A walk along the interface of a minibinder for a phasin domain protein

The starting design was a 92-residue minibinder whose two helices lay against a mostly helical, methionine-rich target, a phasin domain-containing protein from a Gemmatimonadota bacterium. Whether binding rose or fell was computed, as was every structure, and none of it was checked by experiment.

Target sequence, possibly a single domain: MMGQGGMGQTMDDAMMHHMGPAMRKVMLYTPQHLLARKDALGLTADQVTGLTRLRDAAKAAEESAENEAQAHMNEGEQAASAPKPDTSALKVHFQAAHNAMWKAHWAMIASAAQARAVLSDAQQVKMQTWADSMQTWMQQHRQMMKPGESH

Starting binder: DSDDDDDDLDDILKFLVRLLAALKARVREIQEMLNELEKPAKGKKADGEDDDDAREEIAMLIDQLKAYLKIVQIHLRLFQKLIRALKKKRRN

Predicted complex (target, then binder):
Amino acid sequence: MMGQGGMGQTMDDAMMHHMGPAMRKVMLYTPQHLLARKDALGLTADQVTGLTRLRDAAKAAEESAENEAQAHMNEGEQAASAPKPDTSALKVHFQAAHNAMWKAHWAMIASAAQARAVLSDAQQVKMQTWADSMQTWMQQHRQMMKPGESH
Amino acid sequence: DSDDDDDDLDDILKFLVRLLAALKARVREIQEMLNELEKPAKGKKADGEDDDDAREEIAMLIDQLKAYLKIVQIHLRLFQKLIRALKKKRRN
């Protein structure tokens, strides 16, 4: 009597439900964001070169993962739509498409972690100060808009 | 040993329904944040210098949220198509 189905409800569910808050935190350090703040952070030429490399690598990994997911989803749709659905093929392609989309999500997260390591401690303090200010500003505006007043 | 394809399809559909709900909630959350960030100031006057800097930084956050939204929307769209196909199959 094992509660472990092949489709697993533990890791994927937890990741999906917690990904929004985690993604907001890592967006602070994406290579794209850090490059946009080049002058404010005082990025050196070496830091700009390294962050540009991380940005381009993350974009390529995201596009590759999205293409892989689409290819598997095309196969999964064929398996689901056949006169006699092939459930083994459906499981394989659905899981592969799902895993590929998580690779795209993780490519952004990994690039932010790597980009954070490019910054000096002083530069990271500047980013954290900015993040704290933005979080406070957004929470204040959200409270002013209260749920009953949202459109 | 019971190898029941109907049970496998039910498990797949249950997982997909939860995944779709989570993705839709994520899209809605990001869109709400974008709507708040893109609204013009409501009857409040921006100061000068410090609020101009905040508006520029808000514009950068908007661009990042739109990039992330695109990934979430692709994920959502792919699985909406699959769920529709599976629901047609269960209808007969």

On the binder's first helix, I12, F15, L16 and L19 covered a patch made of target L90, K91, F94 and H98, while L37 met target W137. On the second, E57 paired with target R37, Y68 sat among target M23, M27, H105 and M108, and L78, F79 and L82 surrounded target M73. Each mutant below carried several swaps in the binder and was compared with the current lead, initially this design.

The first mutant carried R18→F, L37→M and Y68→V, and predicted binding was reduced. It could not be placed reliably on the target, so only the old contacts offered clues. Phenylalanine could not keep the salt bridge from R18 to target D13, and valine was probably too short to fill the tyrosine's place among the target's methionines.

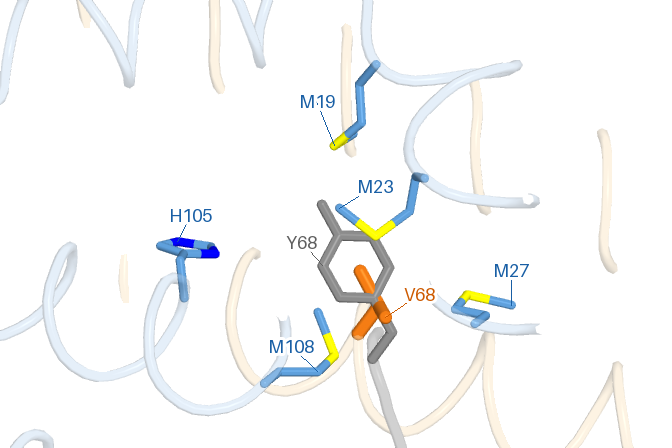
Y68→V beside target M23, M27 and H105, with the old side chain gray, the new one orange and target residues blue. In every panel, a dashed line is a polar contact in that particular model; the description keeps to bonds found in a majority of the models.

Combining L19→I, E29→Q, Q64→G and I71→M also reduced predicted binding, with no dependable placement. Q64 had hydrogen-bonded to target T30, and I71 had rested against target E62, A104 and H105. Glycine removes that side-chain bond and tends to weaken helices, making it a plausible but unproven culprit.

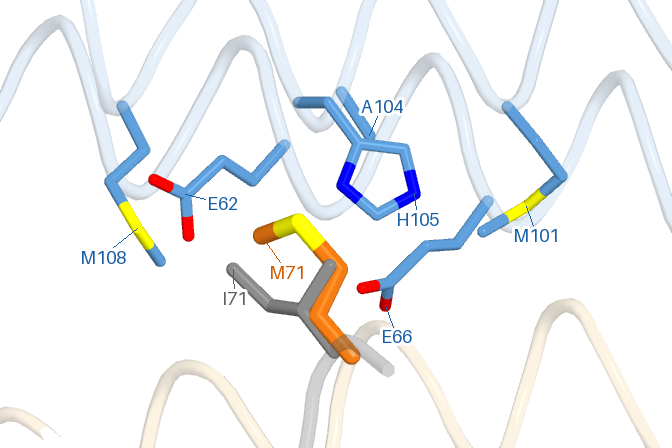
I71→M near target E62, A104 and H105.

With I12→K, L19→N and E29→Y, predicted binding was greatly reduced. The new arrangement was uncertain, but I12 had covered target L90 and K91, and L19 had touched target H98. Putting a charge and a polar amide on this greasy face probably spoiled it. E29 had had no regular partner.

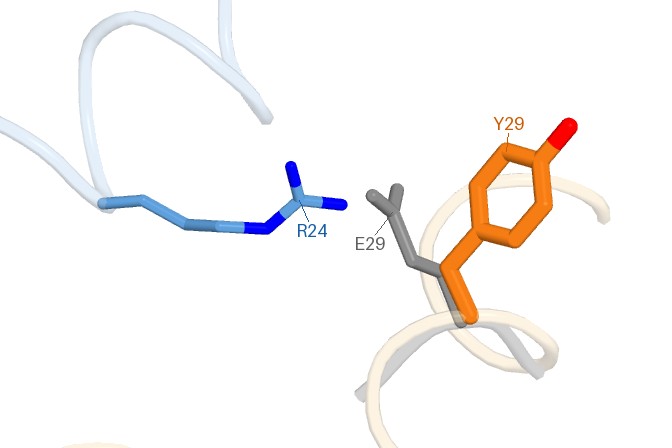
E29→Y near target R24, with the mutant overlaid on the earlier design's pose.

Predicted binding fell for L16→I, K42→V, E57→M and H75→L. No trustworthy complex emerged. E57 had made a salt bridge with target R37 and a hydrogen bond to target W130, while H75 had bonded to target H105. Their nonpolar replacements could supply none of these links.

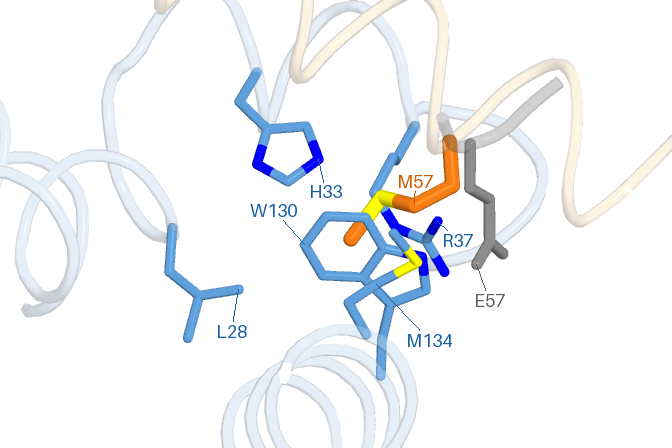
E57→M near target H33, R37 and W130, with the mutant overlaid on the earlier design's pose.

Next came L19→F, E36→N, M60→W and Y68→F, which reduced predicted binding and left the docking unresolved. L19 had lain against target H98, and M60 against target H33 and A36. Large, rigid rings may have crowded those sites, though changes at the other two positions could equally have mattered.

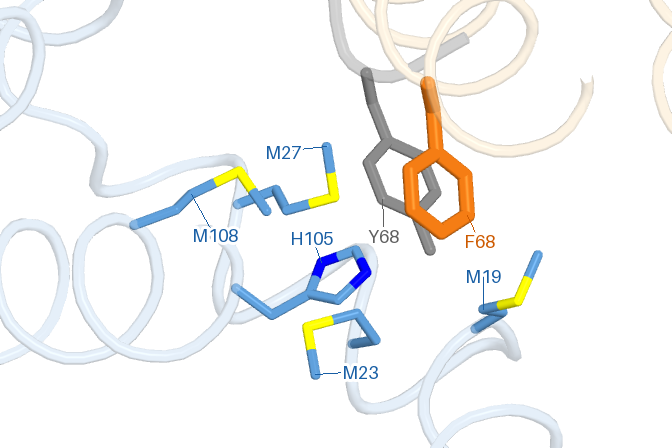
Y68→F among target M19, M23, M27, H105 and M108.

The swaps L23→V, R26→L and Q64→N lowered predicted binding, again without a credible pose. L23 had touched target M16, R26 had bonded to that residue's backbone, and Q64 had reached target T30. All three replacements were shorter and may have fallen short of those partners.

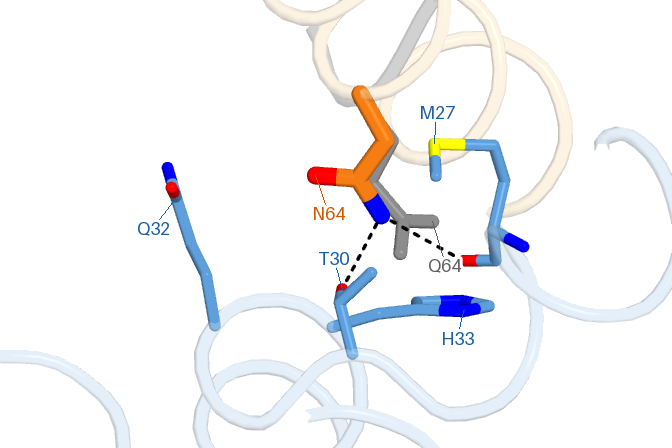
Q64→N near target T30, Q32 and H33.

Pairing R18→H with Y68→F reduced predicted binding. Mostly neutral histidine is a poor substitute for arginine opposite target D13, and phenylalanine lacks the hydroxyl that tyrosine had carried near target H105. Without a reliable structure, neither explanation could be preferred, and the starting design remained the current lead.

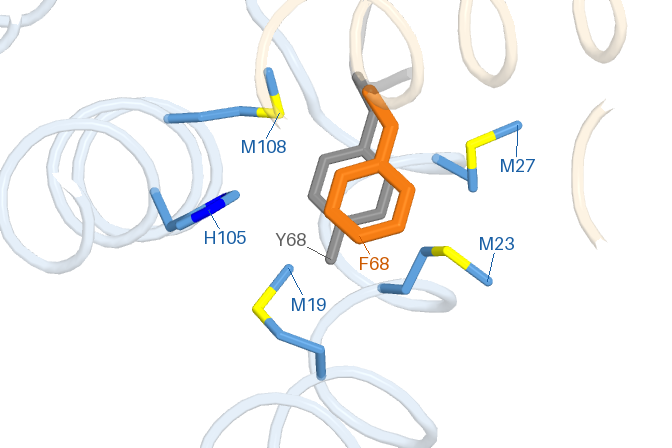
Y68→F beside target M23, M27 and H105.

A mutant with D11→E, P40→Y and K81→R improved predicted binding. P40 had made no lasting contact, whereas tyrosine spread across target M134, W137 and M138, a surface well suited to an aromatic ring. Replacing proline may also have steadied the helix. R81 kept the salt bridge to target E77 and added a hydrogen bond to target N74, while position 11 stayed uninvolved. Either new interaction could have helped, and all three swaps entered the current lead.

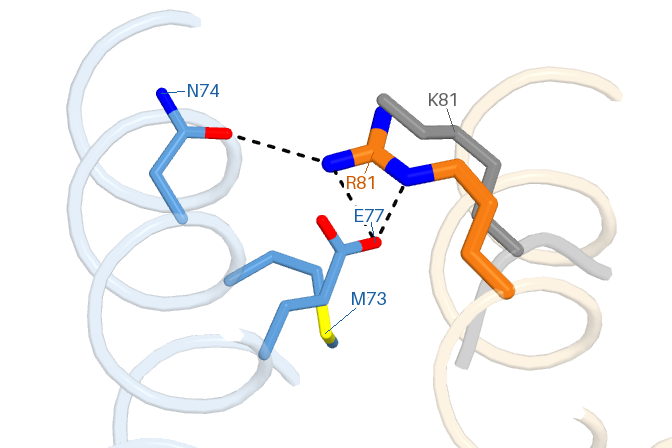
K81→R beside target M73, N74 and E77.

Predicted binding was greatly improved by F15→E, L19→I, E29→Q and L37→Y. E15 still touched target F94, and I19 now met target F94 as well as H98. Position 29 went from grazing target G20 to lying against target M16 and M19. Y37 traded the leucine's contact with target M134 for M138 and hydrogen-bonded to target R24, showing how tyrosine can offer both a ring and a polar tip.

All four were carried forward. L19→I and E29→Q had also appeared in the second mutant, a reminder that a group's result is no verdict on each member.

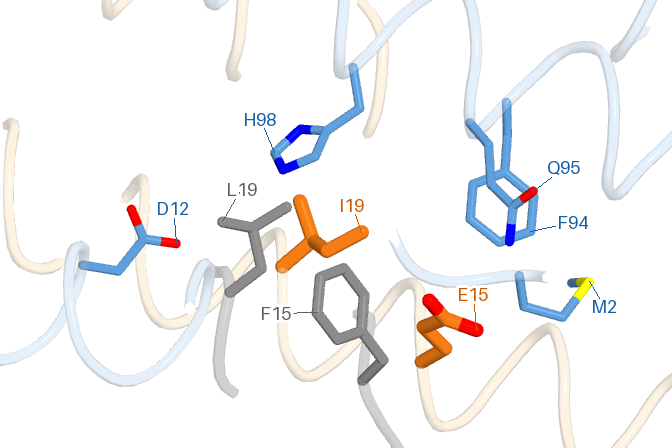
F15→E and L19→I near target F94, Q95 and H98.

Introducing I19→G, Y68→F, F79→H and K89→L sharply reduced predicted binding, and the binder shifted. G19 lost target F94 and H98, while H79 only brushed H98 and gave up target M73 and F94. F68 stayed among the methionines but lost the hydrogen bond the current lead's tyrosine made to target H105. L89 could not bond to the backbone of target A82 and P83. The cost was plausibly spread over several sites.

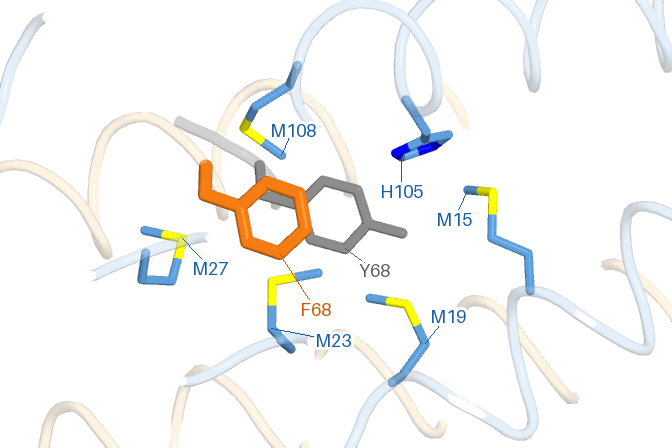
Y68→F near target M19, M23, M27 and H105.

The pair E57→N and L65→F improved predicted binding. N57 surrendered the salt bridge to target R37 but stayed against it, touched target W130 and hydrogen-bonded to target H33. F65 kept the leucine's contacts with target M23 and M27 and extended to target R24. A neutral amide and a broader ring apparently suited this region, although their contributions could not be separated. Both joined the current lead, in which binder Y40 now bonded to target W130.

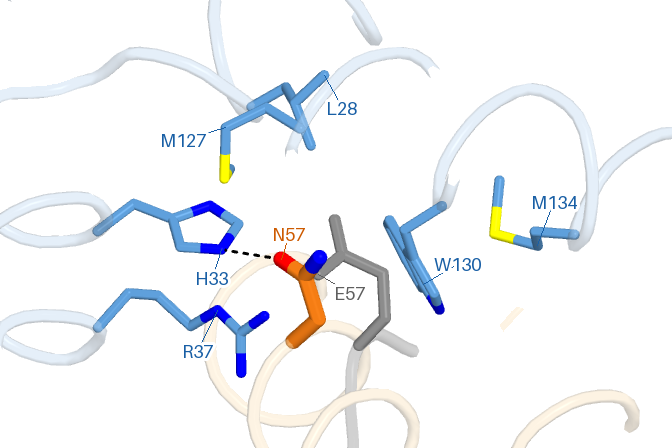
E57→N among target H33, R37, W130 and M134.

Predicted binding declined with Y68→I and I71→L. I68 still touched target M23, M27 and M108 but lost target H105, hydrogen bond included. L71 exchanged target E62 for E66 and M101. Both remained in the interface, suggesting that hydrophobic contact alone could not replace the original shapes and the hydroxyl.

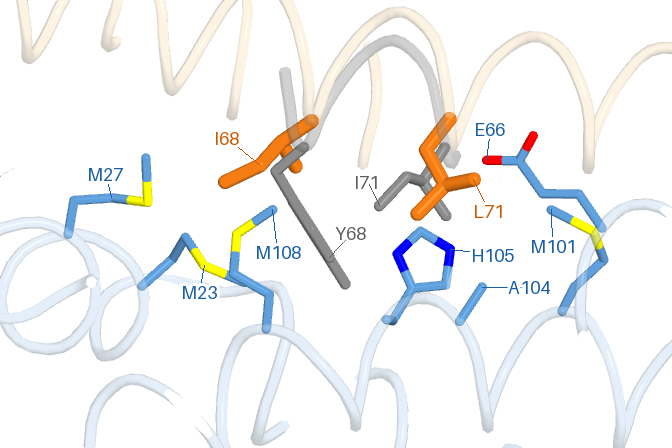
Y68→I and I71→L near target M27, M101, A104 and H105.

Together, L16→H, N57→L, I58→M and V72→L produced a large reduction in predicted binding. L57 kept its neighbours but lost the hydrogen bond to target H33, and M58 moved from target W130 to M134. H16 set a more polar ring against target F94, while L72 lost the valine's contact with target H105. Polarity may have been mismatched at both 16 and 57.

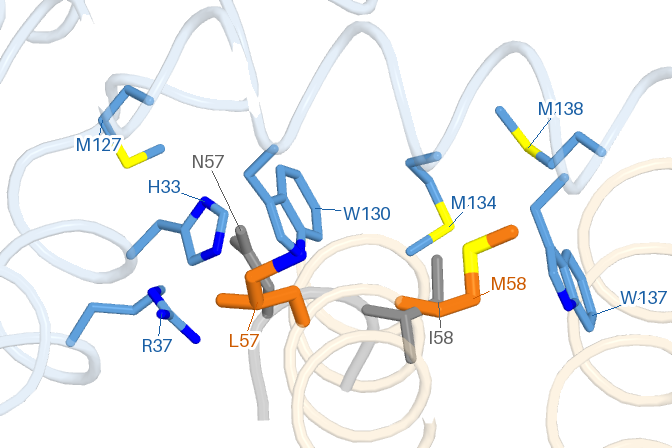
N57→L and I58→M near target H33, R37, W130 and M134.

With D53→E, A54→N and I74→L, predicted binding was essentially unchanged. E53 lost the aspartate's salt bridge to target R37, but N54 reached target W137, and L74 added target E66 to its contact with M101. Gains and losses may have cancelled, and the current lead was kept.

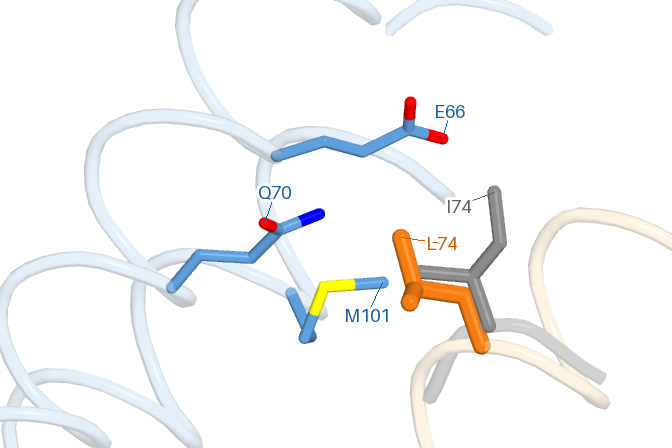
I74→L beside target E66, Q70 and M101.

The combination D53→E, I71→M and K89→L greatly reduced predicted binding. E53 again lost target R37, though the previous mutant had tolerated that. M71 kept the isoleucine's partners and added target M108, so its contacts did not explain the decline. L89 lost the backbone bond to target A82, and binder L9 and I12 shed contacts nearby, hinting that this end had loosened.

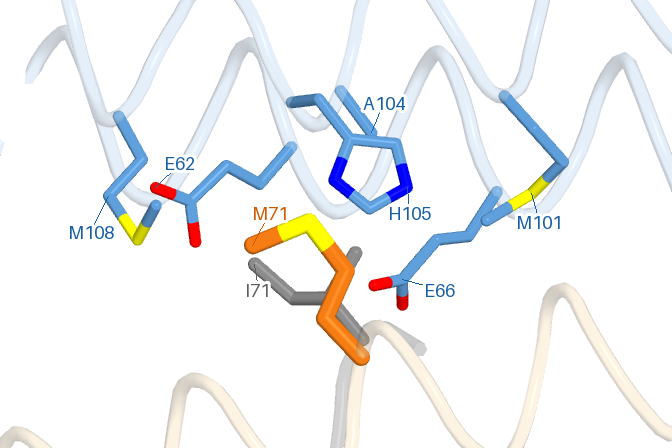
I71→M among target E62, A104, H105 and M108.

For Q29→E, F79→A and K89→L, predicted binding was reduced. E29 left target M16 and bonded to the backbone of target G20. Alanine abandoned the phenylalanine's contacts with target M73, F94 and H98, probably leaving a gap. L89 still touched target P85 but again lacked the lysine's backbone bond.

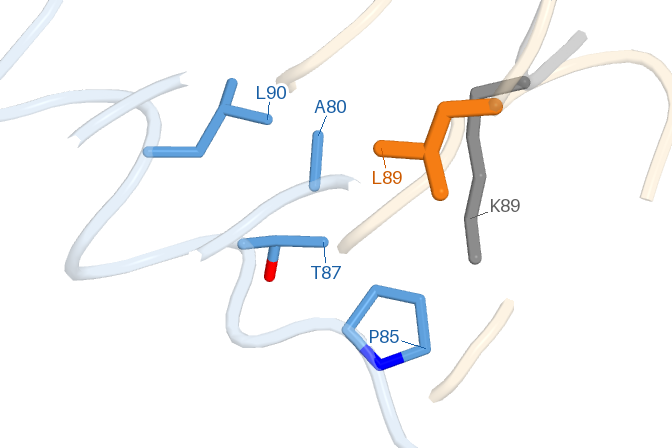
K89→L near target A80, P85 and T87, with the old binder overlaid on the new pose.

Swapping E15→L and Y37→M reduced predicted binding. L15 touched target F94 just as glutamate had, gaining no new partner. M37 kept target M138 but lost M134, so the tyrosine's broad ring may have covered this patch better than a flexible chain could.

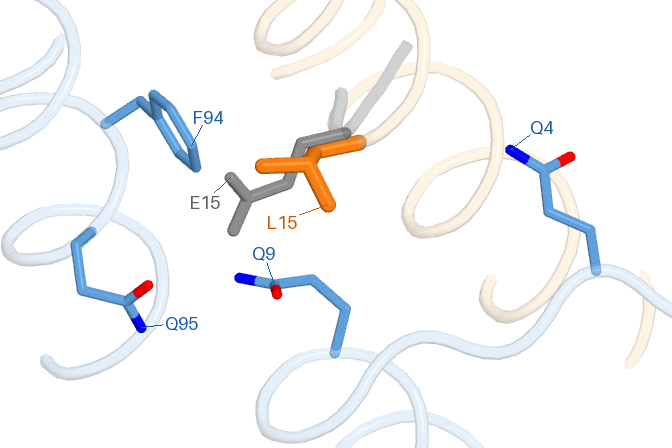
E15→L near target Q9, F94 and Q95.

The set K39→L, F65→L and I71→F lowered predicted binding. L39 found target M145, but L65 retained only target M27, losing M23 and R24. F71 exchanged target E62 and H105 for E66 and M101. The result was consistent with a ring fitting better at 65 than at 71, without isolating either.

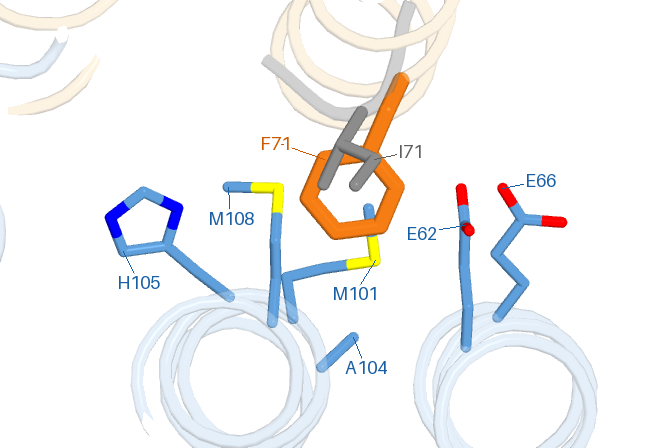
I71→F near target E62, E66, M101 and H105.

The best design overall was therefore the current lead formed by E57→N and L65→F, which also carried D11→E, F15→E, L19→I, E29→Q, L37→Y, P40→Y and K81→R. Its predicted binding was greatly improved over the start, and its interface was modelled with confidence.

Final binder: DSDDDDDDLDEILKELVRILAALKARVRQIQEMLNEYEKYAKGKKADGEDDDDARENIAMLIDQFKAYLKIVQIHLRLFQRLIRALKKKRRN

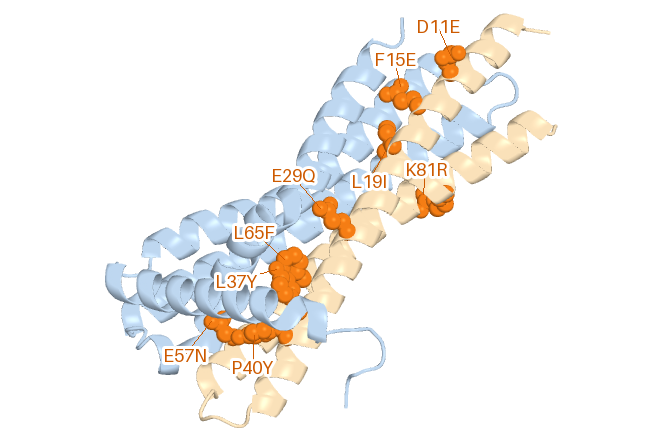
The final complex, with the target pale blue, the binder pale orange and side chains that differ from the start as orange spheres.

The predictions favored aromatic side chains against this target's methionines: binder Y37 and Y40 over target M134 and M138, F65 against target M23 and M27, and F79 between target M73, F94 and H98. They also favored nonpolar residues at binder 12, 16 and 19 over the patch around target F94. Near target H105, the preferred pair was Y68, with its ring and hydroxyl, and the compact, branched I71. Every mutant that altered either had reduced predicted binding, although always alongside other swaps.

Between and beyond these patches, the models favored polar side chains with specific partners: binder N57 with target H33, Q64 with T30, H75 with H98 and H105, R81 with N74 and E77, and K89 with the backbone of A82. On this grouped evidence, the changes to avoid were shrinking the aromatic anchors, putting glycine or polar residues at 12, 16 or 19, and trading those hydrogen-bonding side chains for purely greasy ones.